# Side-chain replacements in a minibinder against a DUF2262 domain-containing protein

Target sequence: MARFNFTQDPEEPDLWAAENVPAGDGRPPIHVMIQTDGEEPDSGASKVVKGIIDNLDDHILAAAEFLLDNYSYEHCKKLGIEDDQLLQEETAEAMAEKAVLRALWLFDEDGDGYELWFTLPWDPVHTYDVEFEDGAPVSCSVND

Starting binder: KDRTRLKLGYLLRAYRAAGGRGMSEYTLSNIRELAKQASDAALEYFRKRDRELYEIAMRFRAQ

This is the structural model for those sequences.
């Protein structure tokens, strides 16, 4: 069973975080946050996180449909971004290849709602936060 | 499970850490929307635990 080293947020007791969580497949390690009732996350929560990480390829591909809504080749070219950083095709597969997963935020220990946070090569100063409900993406928001 | 409270708290702490400056309009709009959606219980949670965050939330909520 996967074990995570969660530490309680010093300012938000219901929020626990694990740093540098392996995301597999040559991906950079990710930040994992989980909401509890103030208690340490239990093994059930760890199983949910592991389940998401073990299926990241599917999650990222599904999220990429929503990330595409924030992509404009013409706009990126106007910003002077080189073609090798841009999508070769405006497809979920191409977007999934370029998007970099940075964080997972689990909004409950049962995994009913969570977010995957991405950065995009052409917009590294923002996170693109794709919300999942019951394992499916439902929205994307942009934050600093 | 108060998703709104947690997200609002997370963004409010980032806003405070940045001194209320340099945040994108995306993030400011998200804070405003979450502050308007926050329940009385969520606002009371902030008021009891971190009065400064409560005051910031109320300013965004009033916009």
């Amino acid at each position: 069973m996967a074990r995570f080293n969660f530490t309680q947020d010093p300012e938000e007791p219901d929020l626990w975080a694990a740093e540098n969580v392996p995301a597999g497949d040559g991906r950079p390690p990710i930040h994992v946050m989980i909401q509890t009732d103030g208690e340490e996350p239990d093994s059930g929560a760890s199983k949910v996180v592991k389940g998401i990480i073990d299926n990241l390829d599917d999650h990222i591909l599904a999220a990429a449909e929503f990330l595409l809504d924030n992509y404009s080749y013409e706009h990126c070219k106007k910003l002077g971004i080189e073609d090798d950083q841009l999508l070769q095709e405006e497809t979920a597969e191409a977007m999934a290849e370029k998007a970099v997963l940075r964080a997972l935020w689990l909004f409950d220990e049962d995994g009913d709602g969570y977010e995957l946070w991405f950065t995009l090569p052409w917009d590294p100063v923002h996170t693109y936060d794709v919300e999942f409900e019951d394992g499916a993406p439902v929205s994307c928001s942009v934050n600093d | 499970k108060d998703r709104t409270r947690l997200k609002l708290g997370y963004l409010l702490r980032a806003y405070r850490a940045a001194g209320g400056r340099g945040m994108s309009e995306y993030t400011l709009s998200n804070i405003r929307e979450l502050a308007k959606q926050a329940s009385d219980a969520a606002l009371e949670y902030f008021r009891k635990r971190d009065r400064e965050l409560y005051e910031i939330a109320m300013r965004f909520r009033a916009q």

All structures and effects on binding were predicted by computation, not measured.

## Isoleucine in place of Leu6, phenylalanine in place of Tyr26

In the starting binder, which served as the reference, Leu6 of helix 1 lay against the target's Glu12, Gln35 and Trp105, and Tyr26 of helix 2 against its His126 and Val142. The predicted outcome for target engagement was a large loss. No reliable complex emerged, so neither isoleucine's branching near the backbone nor the missing hydroxyl could be singled out.

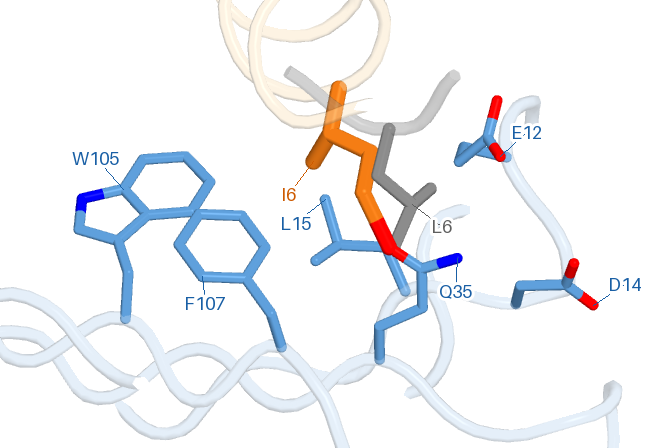
Isoleucine (orange) in place of Leu6 (gray), near target Glu12, Gln35, Trp105 and Phe107 (blue). Only one of the repeated predictions is pictured each time, with dashes for its possible hydrogen bonds; a bond that most other predictions lack is treated as absent in the text.

## Valine in place of Arg16 and of Thr27

The binder's Arg16 formed a salt bridge with target Glu11, while Thr27 hydrogen-bonded to target Asp144, including its backbone. For this candidate, predicted binding was much lower. Its position on the target was uncertain. Valine matches threonine in shape but offers neither charge nor hydroxyl, so either lost polar link may have mattered.

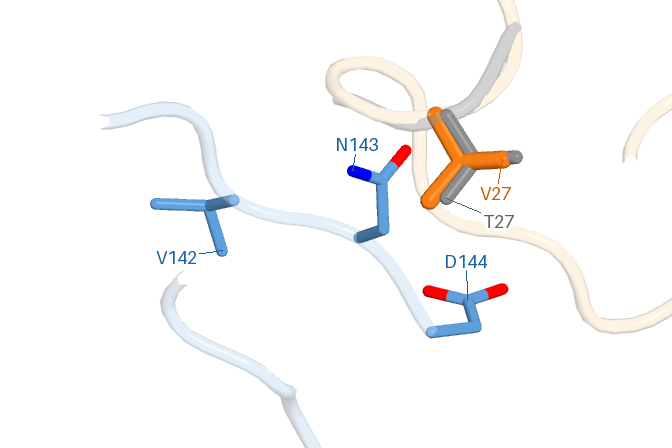
Valine in place of Thr27, overlaid on the reference pose by target Val142, Asn143 and Asp144.

## Methionine in place of Lys1, isoleucine in place of Tyr26

Lys1, at the binder's tip, touched target Asp108, and Tyr26 covered target His126 and Val142. Modeling suggested that these replacements loosened binding relative to the reference. Without a dependable pose, the loss of a positive charge could not be separated from that of an aromatic ring.

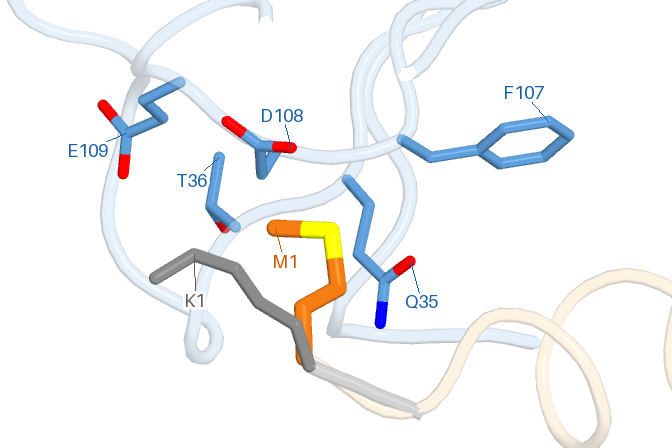
Methionine in place of Lys1, overlaid on the reference pose near target Phe107, Asp108 and Glu109.

## Arginine in place of Tyr10, isoleucine in place of Thr27

Tyr10 of binder helix 1 rested on the target's Trp105 and Trp117, and Thr27 bonded to its Asp144. Once both replacements were introduced, the predicted interaction weakened sharply. No convincing arrangement was found. Arginine may have suited the tryptophans poorly, and isoleucine could not supply threonine's hydroxyl.

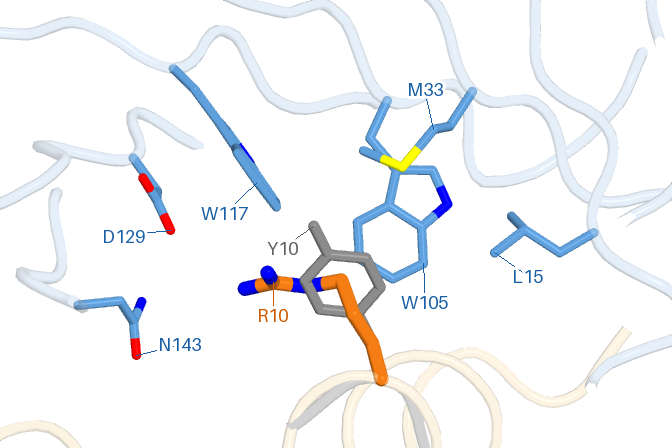
Arginine in place of Tyr10, overlaid on the reference pose by target Met33, Trp105 and Trp117.

## Phenylalanine in place of Tyr10, tyrosine in place of Arg13

One turn beyond Tyr10 and its tryptophan contacts, the binder's Arg13 touched target Glu11 and paired with Glu12. Predicted binding went down steeply. The candidate had no well-defined pose. Removing a positive charge beside an acidic loop was a plausible cause, although phenylalanine could have contributed.

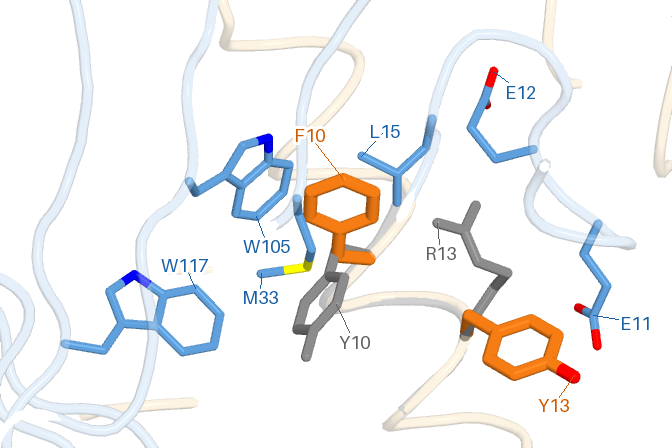
Phenylalanine in place of Tyr10 and tyrosine in place of Arg13, overlaid on the reference pose near target Glu11, Glu12, Trp105 and Trp117.

## Proline in place of Arg51

Arg51, early in binder helix 4, had no lasting contact with the target. This candidate's predicted affinity was far higher, and it became the reference.

Proline made no lasting contact either. However, the binder's Tyr45 gained a hydrogen bond and Arg49 a salt bridge to target Asp14, while Arg5 lost its bridges to target Glu12 and Asp14, and Leu6 left Glu12. Proline restricts the backbone and often suits the start of a helix, so it may have steadied the neighboring helix that carried Tyr45 and Arg49.

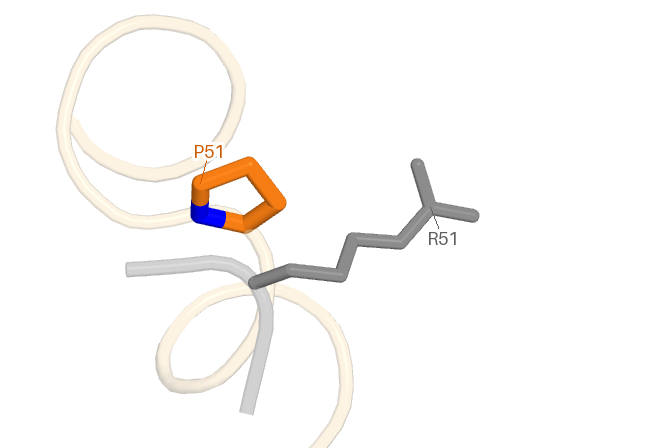
Proline in place of Arg51, with no target residue close enough to show.

## Lysine in place of Leu11

Leu11 of binder helix 1 only grazed target Asn143. The computed outcome of this replacement was a large loss of engagement. Lysine hydrogen-bonded to Asn143 and the binder's Arg5 regained its salt bridges, but Arg3, Leu6 and Lys7 lost packing against target Glu131, Phe107 and Glu115, respectively. The new bond apparently did not compensate for disturbing the helix's fit.

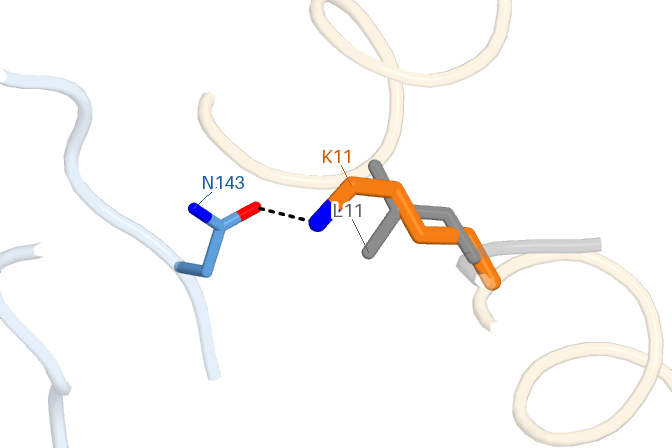
Lysine in place of Leu11, beside target Asn143.

## Histidine in place of Tyr10, phenylalanine in place of Tyr45

The binder's Tyr10 now reached target Met33 as well as both tryptophans, and Tyr45 of helix 3 hydrogen-bonded to target Glu12 and Asp14. For this pair, predicted binding was about steady, and the reference was retained.

Histidine kept the tryptophan contacts but not Met33, while phenylalanine merely brushed Asp14. The binder's Lys7 traded its salt bridge with target Asp129 for one with Glu131. A smaller ring at position 10 and the loss of Tyr45's hydroxyl thus seemed tolerable, at least together.

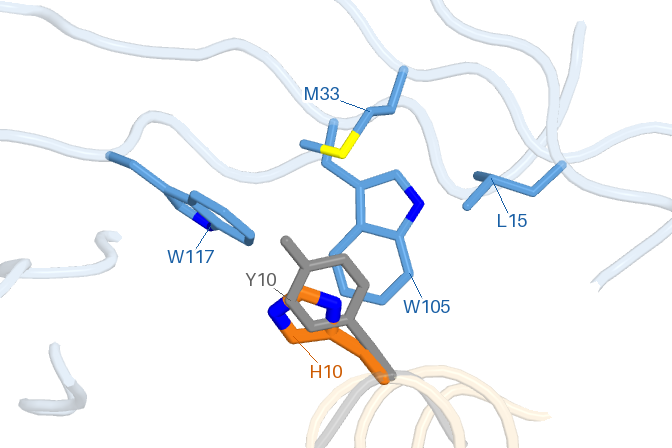
Histidine in place of Tyr10, near target Met33, Trp105 and Trp117.

## Tyrosine in place of Ser24, histidine in place of Asn30

Ser24, in a binder loop, bonded to target Asp144 through backbone and side chain. Asn30 of helix 2 bonded to target Asn143 and the backbone of Val142. The modeled complex suggested much looser binding.

The binder shifted, and tyrosine found no stable partner. Histidine touched target Trp117, Thr127 and Asn143 and bonded to Asp129 and Asn143, but the binder's Leu6 left target Trp105 and Phe107. The new contacts probably failed to offset the lost anchoring.

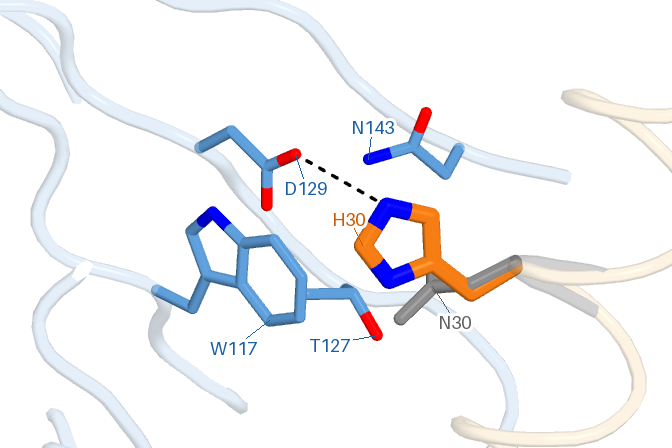
Histidine in place of Asn30, with the reference overlaid on the new pose, near target Trp117, Thr127, Asp129 and Asn143.

## Asparagine in place of Arg3, proline in place of Tyr26

Arg3 of binder helix 1 lay on target Phe107 and formed salt bridges with Glu131 and Glu133, while Tyr26 met target His126 and Val142. With these replacements, the predicted interaction weakened greatly. No trustworthy pose remained. Asparagine lacked arginine's reach and charge, and proline removed a broad ring and may have strained helix 2.

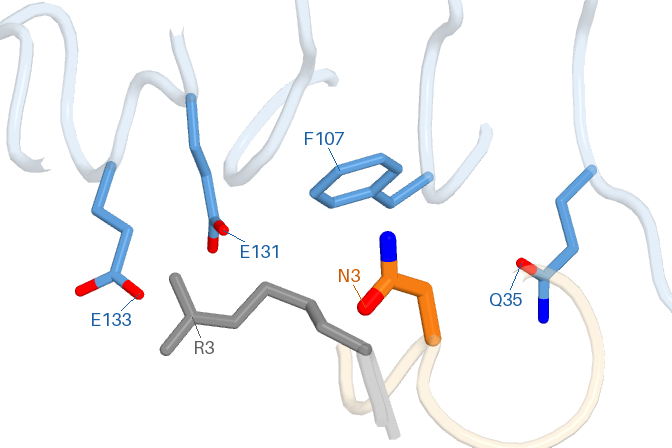
Asparagine in place of Arg3, near target Phe107, Glu131 and Glu133.

## Phenylalanine in place of Tyr10, tryptophan in place of Arg13

The binder's Tyr10 occupied the target's Met33, Trp105 and Trp117 patch, and Arg13 paired with target Glu12. Computed binding fell a long way. The model could not place this candidate reliably. A neutral ring again stood in for a charge facing the acidic loop, but phenylalanine again accompanied it, leaving the cause unresolved.

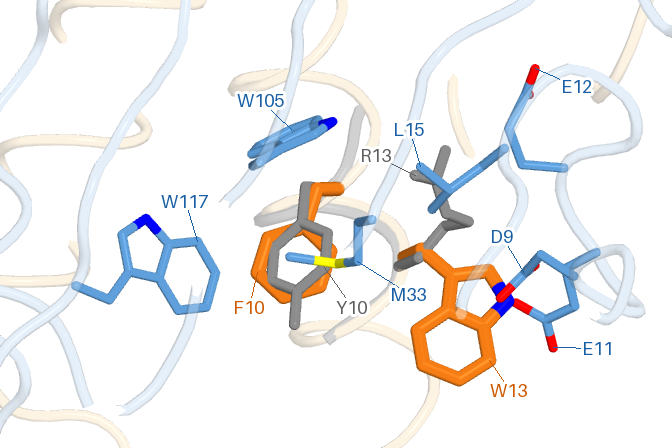
Phenylalanine in place of Tyr10 and tryptophan in place of Arg13, overlaid on the reference pose near target Glu11, Glu12, Trp105 and Trp117.

## Glutamate in place of Ser24

The binder's Ser24 held target Asp144 through hydrogen bonds. Against the reference, this candidate's predicted affinity was far lower. Glutamate made no persistent contact, the binder shifted, and its Leu6 again left target Trp105 and Phe107. Since tyrosine had also lost the Asp144 bonds, the site probably required a small hydrogen-bond donor, with charge repulsion perhaps an added penalty here.

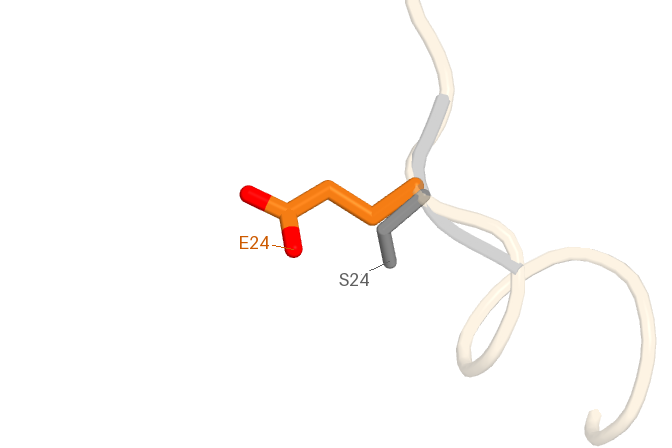
Glutamate in place of Ser24, with the reference overlaid on the new pose and no target residue near enough to show.

## Histidine in place of Lys7, phenylalanine in place of Tyr10

Lys7 of binder helix 1 formed salt bridges with target Glu115 and Asp129, beside the patch covered by Tyr10. The predicted outcome was a severe loss of engagement. No pose was well supported. Histidine, shorter and mostly uncharged, would struggle to bridge two carboxylates. Yet every candidate with phenylalanine at position 10 had fared poorly, so it too remained suspect.

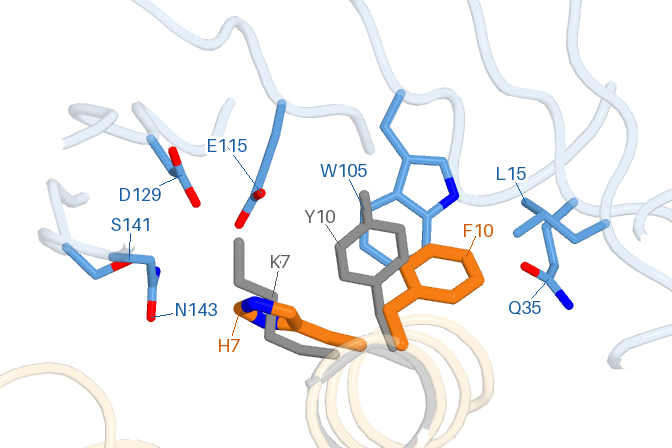
Histidine in place of Lys7 and phenylalanine in place of Tyr10, overlaid on the reference pose near target Trp105, Glu115 and Asp129.

## Tyrosine in place of Leu6, lysine in place of Ala14

In binder helix 1, Leu6 touched target Gln35, Trp105 and Phe107, whereas Ala14 had no regular partner. For these replacements, predicted binding was higher, and the candidate became the reference, retaining Pro51.

Tyrosine kept all of leucine's partners, and lysine hydrogen-bonded to the backbone of target Asp144. The binder's Lys7 also settled against target Trp105 and Phe107, and Tyr45 against Glu12. Better aromatic packing, the added bond, or both could have explained the gain.

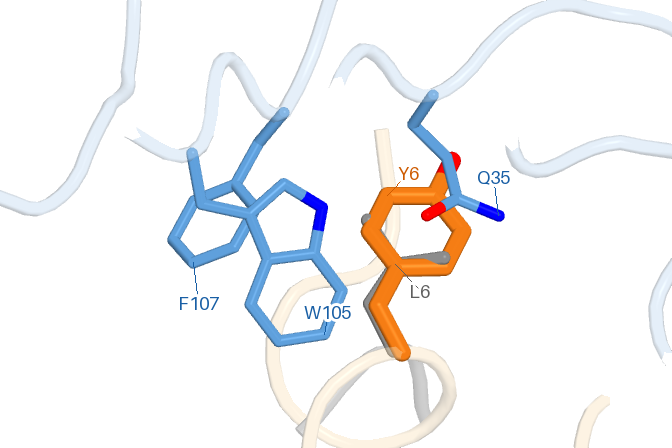
Tyrosine in place of Leu6, against target Gln35, Trp105 and Phe107.

## Tyrosine in place of Arg13 and of Asn30

The binder's Arg13 lay along target Glu11 and paired with Glu12, while Asn30 bonded to target Val142 and Asn143. Modeling suggested that binding loosened greatly. No credible complex was obtained. Either bulky ring could have disrupted a polar anchor, though the result fitted the earlier losses with aromatic residues at position 13.

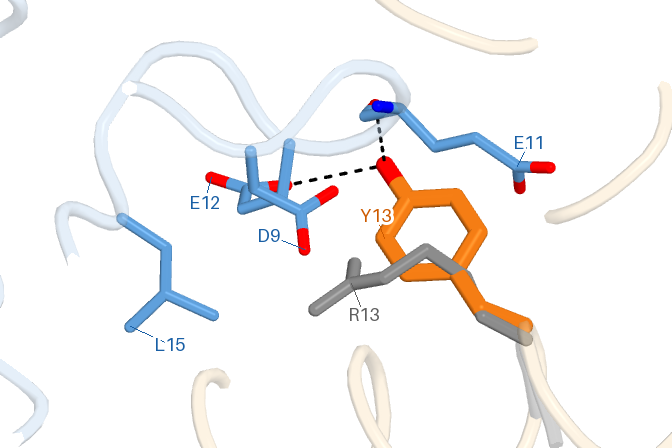
Tyrosine in place of Arg13, near target Asp9, Glu11 and Glu12.

## Leucine in place of Tyr6, asparagine in place of Lys7

The binder's Tyr6 and Lys7 both lay against target Trp105 and Phe107. Tyr6 also touched Gln35, and Lys7 bridged Glu115 and Asp129. Once both were replaced, the computed interaction weakened drastically.

Leucine retained tyrosine's partners, but asparagine touched only Phe107. The binder's Tyr10 also lost target Met33, and Asn30 its bond to Val142. The missing salt bridges were a likely contributor.

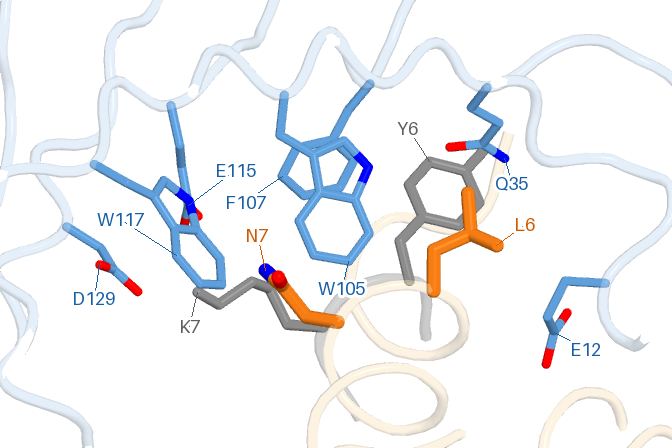
Leucine in place of Tyr6 and asparagine in place of Lys7, near target Trp105, Phe107, Glu115 and Asp129.

## Leucine in place of Tyr6

This candidate changed only the binder's Tyr6, which contacted target Gln35, Trp105 and Phe107. Predicted binding went down, and the reference stood.

Leucine lost Trp105, and the binder's Lys7 lost its packing on both aromatic residues. Tyrosine therefore contributed in its own right, probably by filling the patch and supporting its neighbor. The steeper drop in the preceding candidate implied that Lys7 mattered as well.

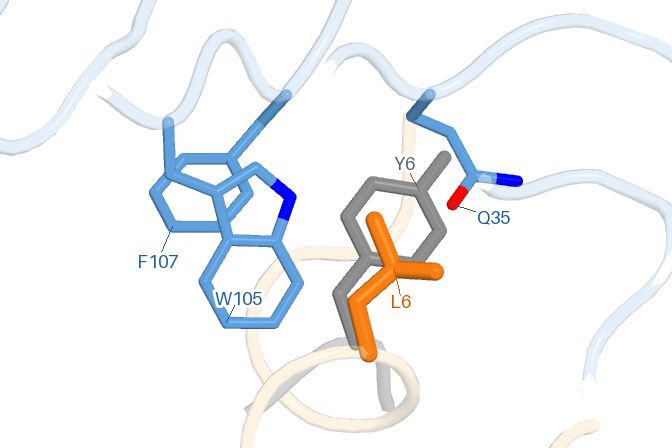
Leucine in place of Tyr6, near target Gln35, Trp105 and Phe107.

## The final design and the target's preferences

The best design carried tyrosine in place of Leu6, lysine in place of Ala14 and proline in place of Arg51. Its interface was modeled with confidence, and its predicted binding far exceeded that of the starting binder.

Final binder: KDRTRYKLGYLLRKYRAAGGRGMSEYTLSNIRELAKQASDAALEYFRKRDPELYEIAMRFRAQ

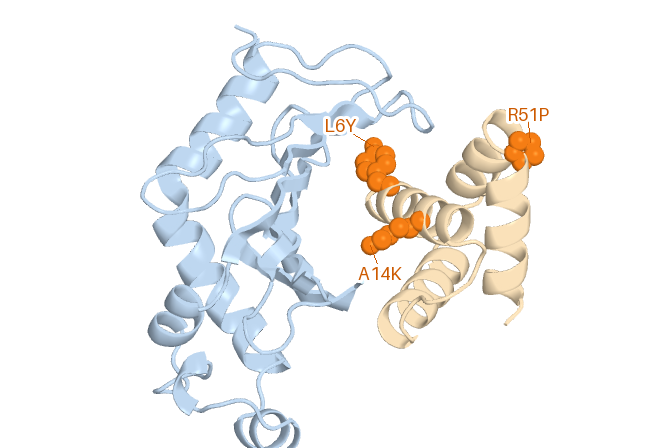
The final complex, with the target pale blue, the binder pale orange and the replaced side chains as orange spheres.

The predictions favored rings on the target's exposed aromatic sheet: binder Tyr6 on Trp105 and Phe107, and Tyr10 on Trp105 and Trp117, where histidine also appeared acceptable. Around these, they favored long, positive side chains, with binder Lys7 facing target Glu115 and Asp129, Arg3 facing Glu131, and Arg13 and Arg16 facing Glu12 and Glu11.

At the target's C-terminal end, they favored small polar groups at binder positions 24, 27 and 30, with Tyr26 packing alongside and Lys14 reaching the backbone of target Asp144. Away from the interface, proline at position 51 brought the largest predicted gain.

The clearest replacements to avoid were glutamate at position 24, lysine at 11 and a return to leucine at 6. Removing the arginines, placing phenylalanine at 10 or changing positions 26, 27 and 30 also accompanied predicted losses, but that evidence came only from paired replacements.